Designing a minibinder against a YbaK domain

The starting design is a minibinder of 64 residues, and the model finds no convincing way to seat it on its target, a YbaK/aminoacyl-tRNA synthetase-associated domain-containing protein from Oceanospirillaceae. All structures and binding outcomes here are computer predictions, not measurements.

Target sequence: MSIAHNLATYLNDQAIHYQTITHDESHTASDSARSANIPMHNMIKAILLKNGDNYLIALIPADHRLDIHNVNKTLSSHWSIASESELTKVFQDCIPGSIPAVPAAYHLSAIWSSCIADIDRIYMESGDDHALIGMSNRQFMSLIATQTHGDISHSSMSYPPSSAQFDAEDNGAEY

Starting binder: MDEETERLLNEIIEAGIPDSEIPPDIVQMLMLYEMGQLESIQAAFPNEAEAKAFLAEFLRRRAA

Here is the predicted structure of the unmutated complex.
Amino acid sequence: MSIAHNLATYLNDQAIHYQTITHDESHTASDSARSANIPMHNMIKAILLKNGDNYLIALIPADHRLDIHNVNKTLSSHWSIASESELTKVFQDCIPGSIPAVPAAYHLSAIWSSCIADIDRIYMESGDDHALIGMSNRQFMSLIATQTHGDISHSSMSYPPSSAQFDAEDNGAEY
Amino acid sequence: MDEETERLLNEIIEAGIPDSEIPPDIVQMLMLYEMGQLESIQAAFPNEAEAKAFLAEFLRRRAA
Repeated sequence: MSIAHNLATYLNDQAIHYQTITHDESHTASDSARSANIPMHNMIKAILLKNGDNYLIALIPADHRLDIHNVNKTLSSHWSIASESELTKVFQDCIPGSIPAVPAAYHLSAIWSSCIADIDRIYMESGDDHALIGMSNRQFMSLIATQTHGDISHSSMSYPPSSAQFDAEDNGAEY
Repeated sequence: MDEETERLLNEIIEAGIPDSEIPPDIVQMLMLYEMGQLESIQAAFPNEAEAKAFLAEFLRRRAA
């Protein structure tokens, strides 16, 4: 399997410099990040939101949780997380759970967590369960900086990081 | 993952409950759900009926 066709086409059309980082098949983003030795904070997750017939992508660090109240306050609207069936319909060239953090590749608008601007190197899913995409912050910002941003996520590190059960191994993955 | 489980997870998300007030296993499910990693939820919580009951009980206690 290769990275999602829409993703590859879009990044190449925009002349984005990116790396493809291969890893063993994984069931979770934390397994993918750990297998590739990538900090979870540098991994950006894409969350599909809906409002009626409209879709929007929220972009936040993988070690954060979405603050849907702040999304809706920032946008003066009522967005909710889209269903699994809607996700599959929108991202037809992606393995489930491997949604790339490039909404424009799918003709979608975005709202992004302001803290992303301070992350020096960006990683994301590629649509393929054996590969991640890596790029500089400058490259990633060229894709999203004009989109709305705000305080739309919070660190799950509010808990002590000692008892996470994200995967069945004692590797200390945090989220 | 069936539609009822998704509905329960979304109800918790929309309630705006601080993570410190959410059981750790539910926080794990929420993070996986937000990432679209539904197979990982099934791997970590293979008994979907028990997971559903756990989510529903948490919501019921909050509503009381």

Each mutant is made from the best design so far, called the current lead, and compared with it. Replacements are always in the binder.

What happens with L38Y, in the binder's third helix?

Result: The mutant is predicted to bind far more tightly and becomes the current lead. The binder now has a defined position, with Y38 resting against target E84. Tyrosine's broad ring and polar tip may suit this charged spot better than leucine does.

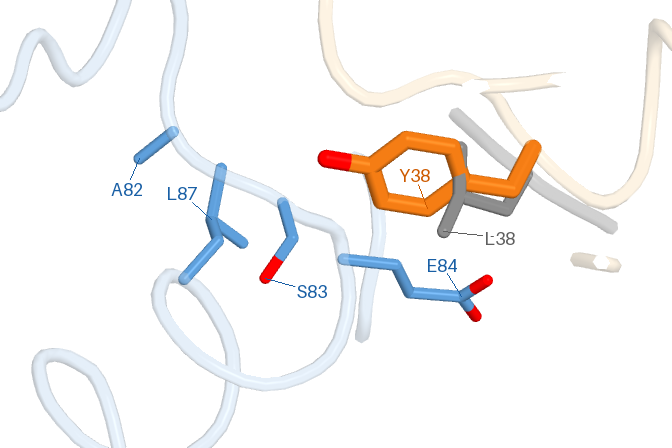
L38Y near target S83, E84 and L87, with the old side chain gray, the new one orange and target residues blue. Each close-up shows one of several predicted models, with close polar atoms joined by dashes; the text counts only contacts that most of the models share.

How does E34S, in the second helix, fare?

Result: It is predicted to impair binding severely. In the current lead, E34 forms salt bridges with target K45 and R65, lies against I47 and hydrogen bonds to the L66 backbone. Serine is short and uncharged, and the binder loses its defined position.

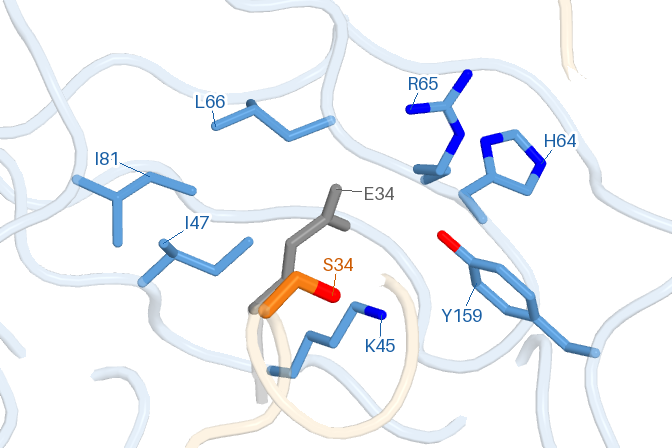
E34S with target K45, I47, R65 and L66.

What about E34N?

Result: Much weaker binding is predicted, with no reliable placement. Asparagine can form hydrogen bonds, but it has neither glutamate's reach nor its charge to offer target K45 and R65.

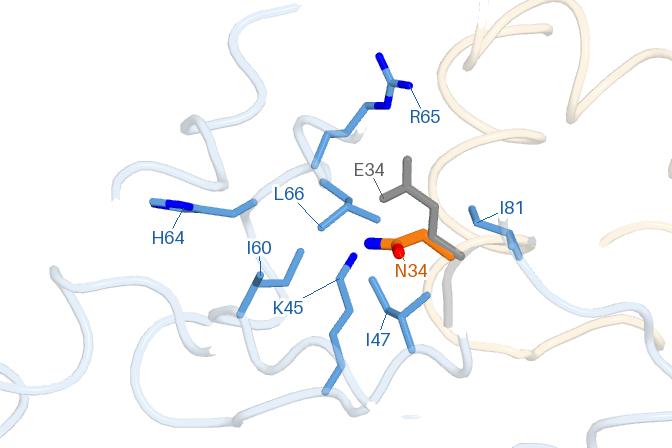
E34N laid onto the earlier pose, near target K45, R65 and L66.

What do L30Y and E34D, both in the second helix, do together?

Result: The pair is predicted to diminish binding greatly. L30 leans on target R65, one of E34's partners, so both replacements touch the same patch. The mutant finds no settled position, and this comparison cannot divide the blame.

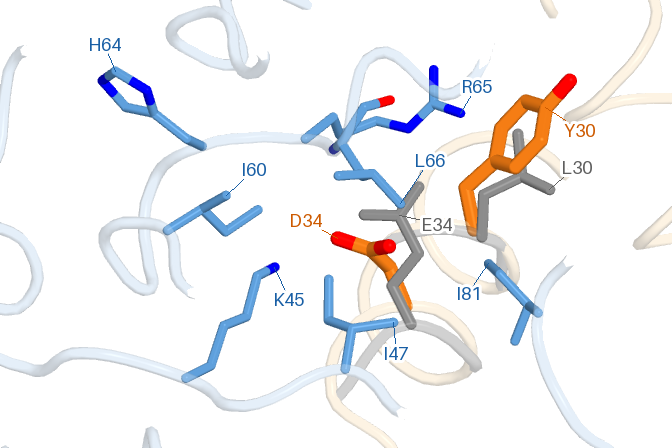
L30Y and E34D laid onto the earlier pose, near target K45, I47 and R65.

And E34D alone?

Result: This too is predicted to bind far more weakly and cannot be placed reliably, so the failure does not require L30Y. Aspartate keeps the negative charge but is one methylene shorter. Reaching target K45 and R65 therefore seems to take length as well as charge.

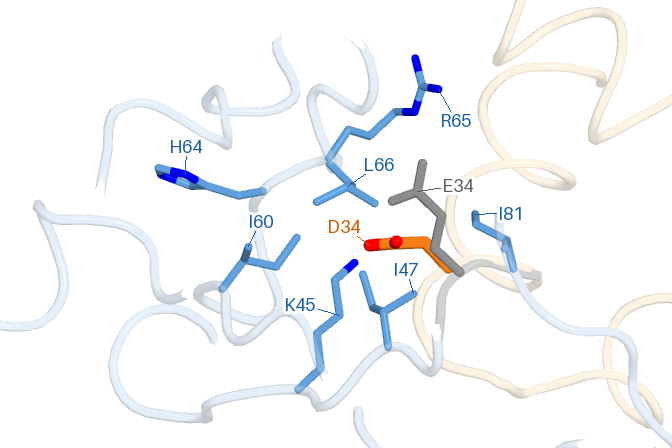
E34D laid onto the earlier pose, near target K45, R65 and L66.

What follows from E6R, in the first helix?

Result: The replacement is predicted to impair binding. E6 rests on target S83 and hydrogen bonds to the E84 backbone. R6 still meets S83 but bonds to the I81 backbone instead, while binder M1 loses its bond to E84 and binder I13 leaves I81. A carboxylate accepts hydrogen bonds whereas arginine donates them, and the change of partner may pull the helix out of line.

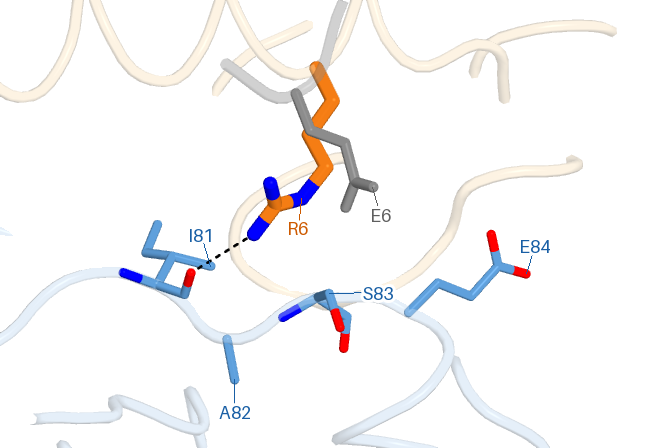
E6R beside target I81, S83 and E84.

How does P24N, in the second helix, compare?

Result: Predicted binding is much weaker, and the placement becomes uncertain. P24 lies against target Y159. Proline pairs well with aromatic rings and stiffens the backbone, so the flexible, polar asparagine could cost either benefit.

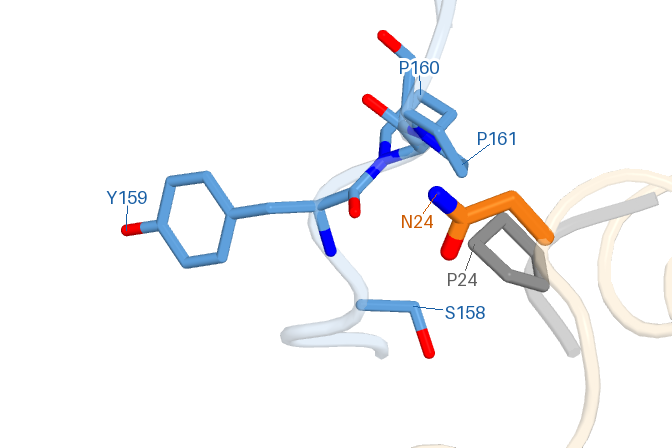
P24N laid onto the earlier pose, near target Y159 and P160.

What does D19W do in the loop after the first helix?

Result: It is predicted to diminish binding sharply. D19 sits against target R65 and forms a salt bridge with it. Tryptophan trades that charge for a bulky ring, and no clear binding position remains.

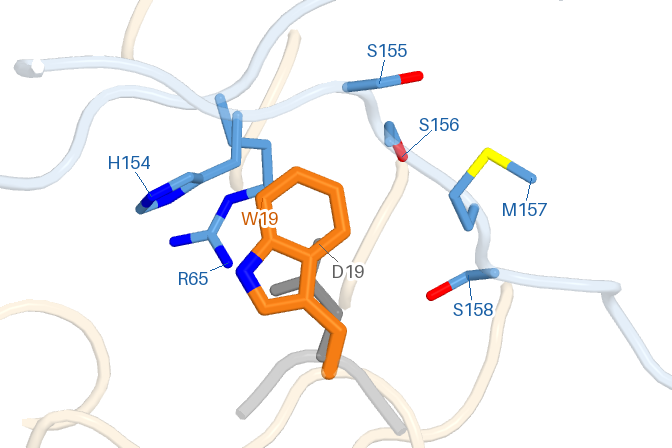
D19W laid onto the earlier pose, near target R65, H154 and S156.

What comes of Y38A in the third helix with F45H in the following loop?

Result: The mutant is predicted to bind more weakly. A38 only grazes target E84, which Y38 covered, and binder position 45 has no lasting target contact either way. The binder shifts: its I13 backbone gains a hydrogen bond to target H69, but M1 and E6 lose their hold on target S83 and E84. Loss of the tyrosine ring is the likelier cause, though F45H could affect the fold.

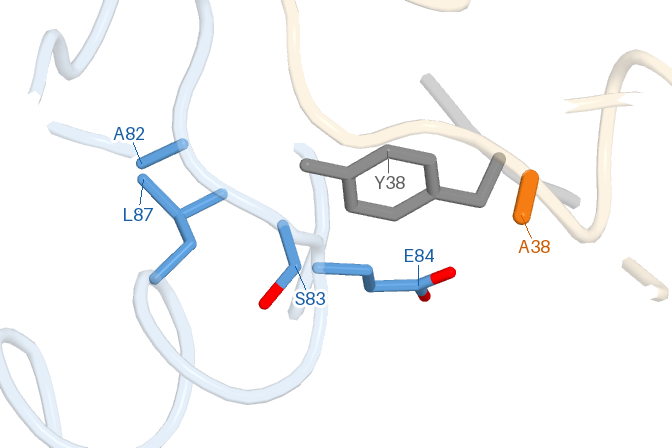
Y38A beside target S83, E84 and L87.

What is the effect of E34G?

Result: A large loss of binding is predicted, and the binder has no settled position. Glycine removes the side chain that reaches target K45, I47 and R65, and it also tends to destabilize helices.

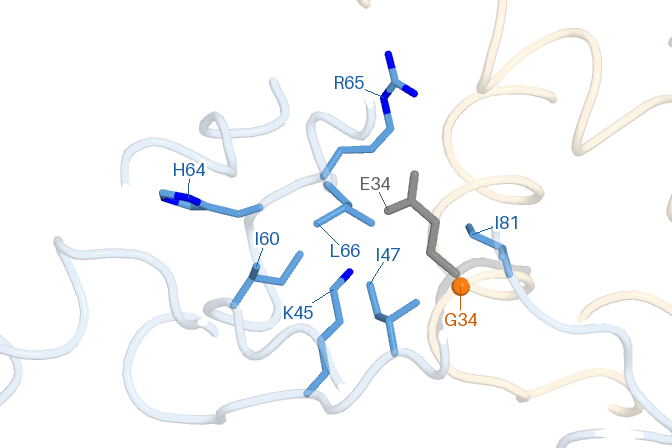
E34G with target K45, I47, R65 and L66.

How does D19V turn out?

Result: Valine is predicted to impair binding heavily, leaving no dependable placement. It is far smaller than tryptophan yet also fails, which points to the lost salt bridge with target R65 more than to crowding.

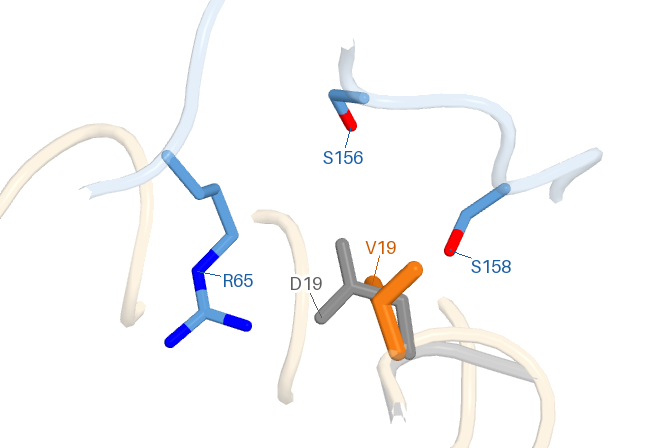
D19V laid onto the earlier pose, near target R65, S156 and S158.

What happens with M35N in the second helix and A44K in the third?

Result: Together they are predicted to boost binding, and both join Y38 in the current lead. M35 only rests against target K45, whereas N35 also hydrogen bonds to it, as an amide oxygen readily does with lysine. This comes despite binder E34 losing contact with target I47, and binder Q37 with G97. Position 44 has no persistent target contact before or after, so N35 is the more visible explanation, but neither replacement is tested alone.

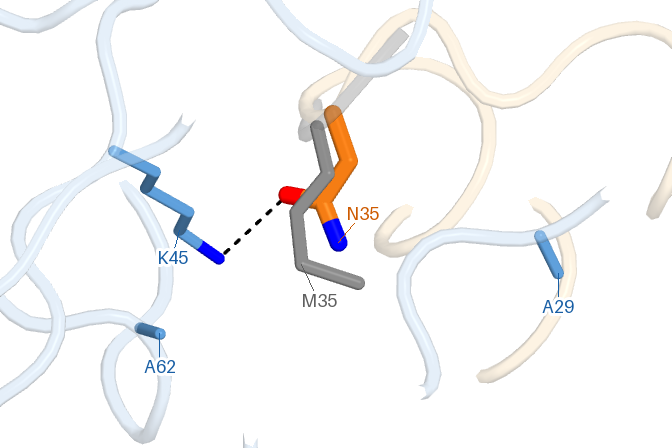
M35N near target A29, K45 and A62.

What about M31Q in the second helix with G36Y in the next loop?

Result: This mutant is predicted to bind far more weakly. M31 lies against target R65 and S156; Q31 keeps R65, meets Y159 and hydrogen bonds to S156. G36 makes a backbone hydrogen bond with target G97, while Y36 instead bonds to the A46 and L48 backbones and touches L87. Binder E14 gains bonds to target H78 and S80, but D19 and L30 stop resting on R65, and E34 loses its L66 bond. The new contacts apparently fail to repay that disruption, and either replacement could be responsible.

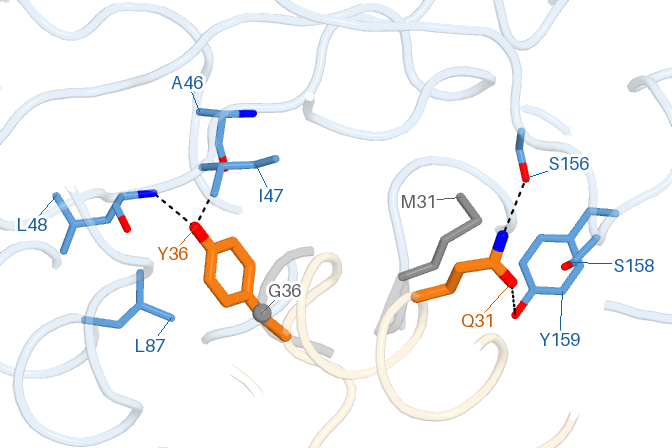
M31Q and G36Y with target A46, L48, L87, S156 and Y159.

How does E34Y fare?

Result: It is predicted to diminish binding drastically, with no trustworthy placement. In the current lead, E34 pairs with target R65, bonds to the L66 backbone and touches I81. Tyrosine is long but neutral and bulky, so reach alone does not seem to suffice.

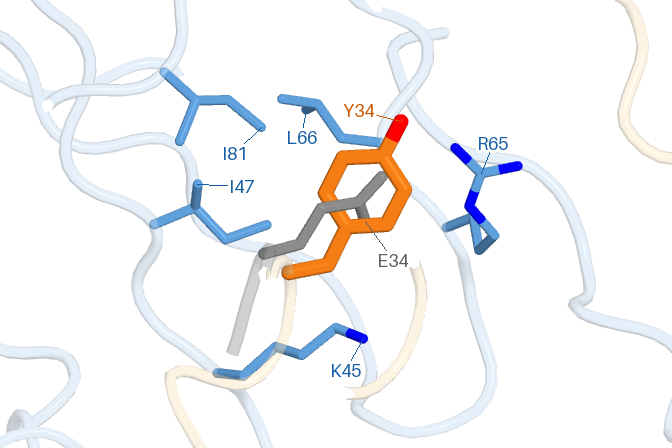
E34Y laid onto the earlier pose, near target R65, L66 and I81.

What do E14L, in the first helix, and D19R do together?

Result: Far weaker binding is predicted, in a different orientation. The E14 backbone hydrogen bonds to target H69, whereas L14 ends up against M157. R19 abandons D19's partner, target R65, to touch and bond to H27. Repulsion between the two arginines could explain the move, though this pair alone cannot show it.

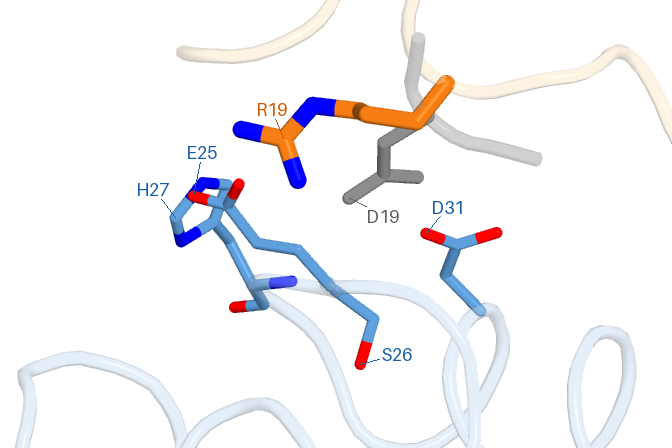
D19R near target S26, H27 and D31, with the old binder laid onto the new pose.

What does N47D do, in a loop beyond the third helix?

Result: Predicted binding is essentially unchanged, and the current lead stays. Neither side chain keeps contact with the target, so the added charge probably has little to act on.

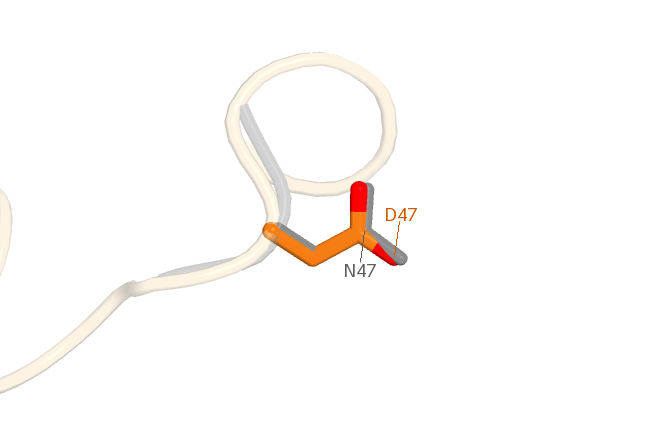
N47D, with no target residue close enough to draw.

And E14L by itself?

Result: It is predicted to improve binding and is carried into the current lead. In place of the backbone bond to target H69, L14 nestles against I68 and S80, and a nonpolar side chain is a natural partner for that isoleucine. Binder N10, E34 and Q37 gain contact with target I81, I47 and T28 respectively, although E34 loses its L66 bond. This also implicates D19R in the earlier pair's failure.

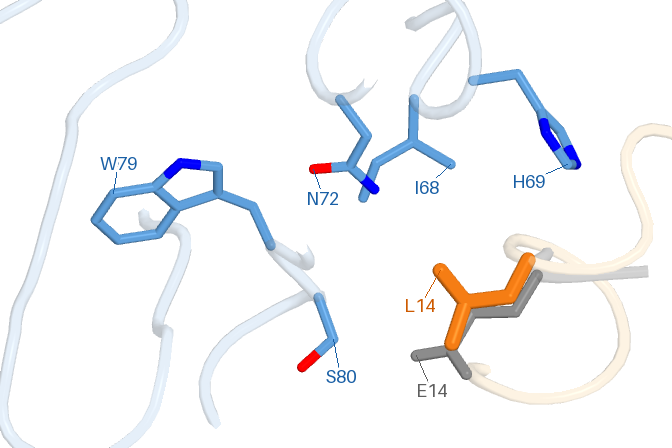
E14L beside target I68, H69 and S80.

What follows from A15G in the first helix and S40A in the third?

Result: The pair is predicted to impair binding greatly, and the binder sits differently. Position 15 has no regular target contact as either residue, and A40 loses only S40's faint brush with target H27 and T28. The contacts do not explain so large a loss; glycine may loosen the first helix.

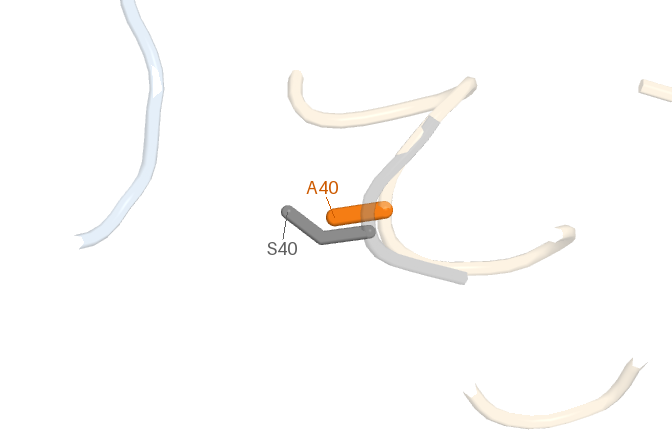
S40A with the old binder laid onto the new pose and no target residue close enough to draw.

How does N10M, in the first helix, compare?

Result: The mutant is predicted to bind much more weakly. N10 rests on target I81 and hydrogen bonds to its backbone. M10 touches both S80 and I81, but its side chain cannot replace that bond, which probably helps position the helix. Binder E34 also regains its bond to target L66 and loses contact with I47.

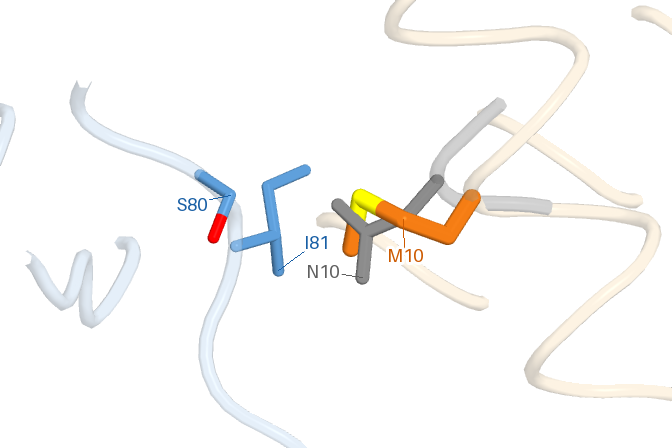
N10M beside target S80 and I81.

The best design overall carries E14L, M35N, L38Y and A44K. It has a confidently modelled interface and is predicted to bind far more tightly than the start.

Final binder: MDEETERLLNEIILAGIPDSEIPPDIVQMLMLYENGQYESIQAKFPNEAEAKAFLAEFLRRRAA

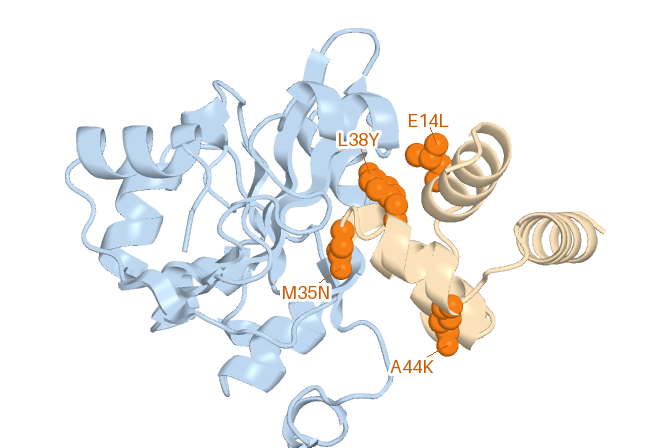
The final complex, with the target pale blue, the binder pale orange and side chains that differ from the start as orange spheres.

Against this target, the predictions favor acidic side chains around its R65: aspartate at binder position 19 and a full-length glutamate at 34, which also lies against target I47 and I81. Binder L30 and M31 flank that arginine. Along the first helix, they favor E6 and N10 for hydrogen bonds to the target backbone at E84 and I81, and nonpolar I13 and L14 against target I68. They also favor tyrosine at 38, over target E84 and P96. With less certainty, since these changed only in pairs, they favor asparagine at 35 for target K45 and glycine at 36 for the backbone bond to target G97.

The changes to avoid, by these predictions, are shortening or neutralizing binder E34, removing or reversing the charge of D19, swapping P24 for asparagine, and giving up the hydrogen bonds of E6 or N10 for longer side chains.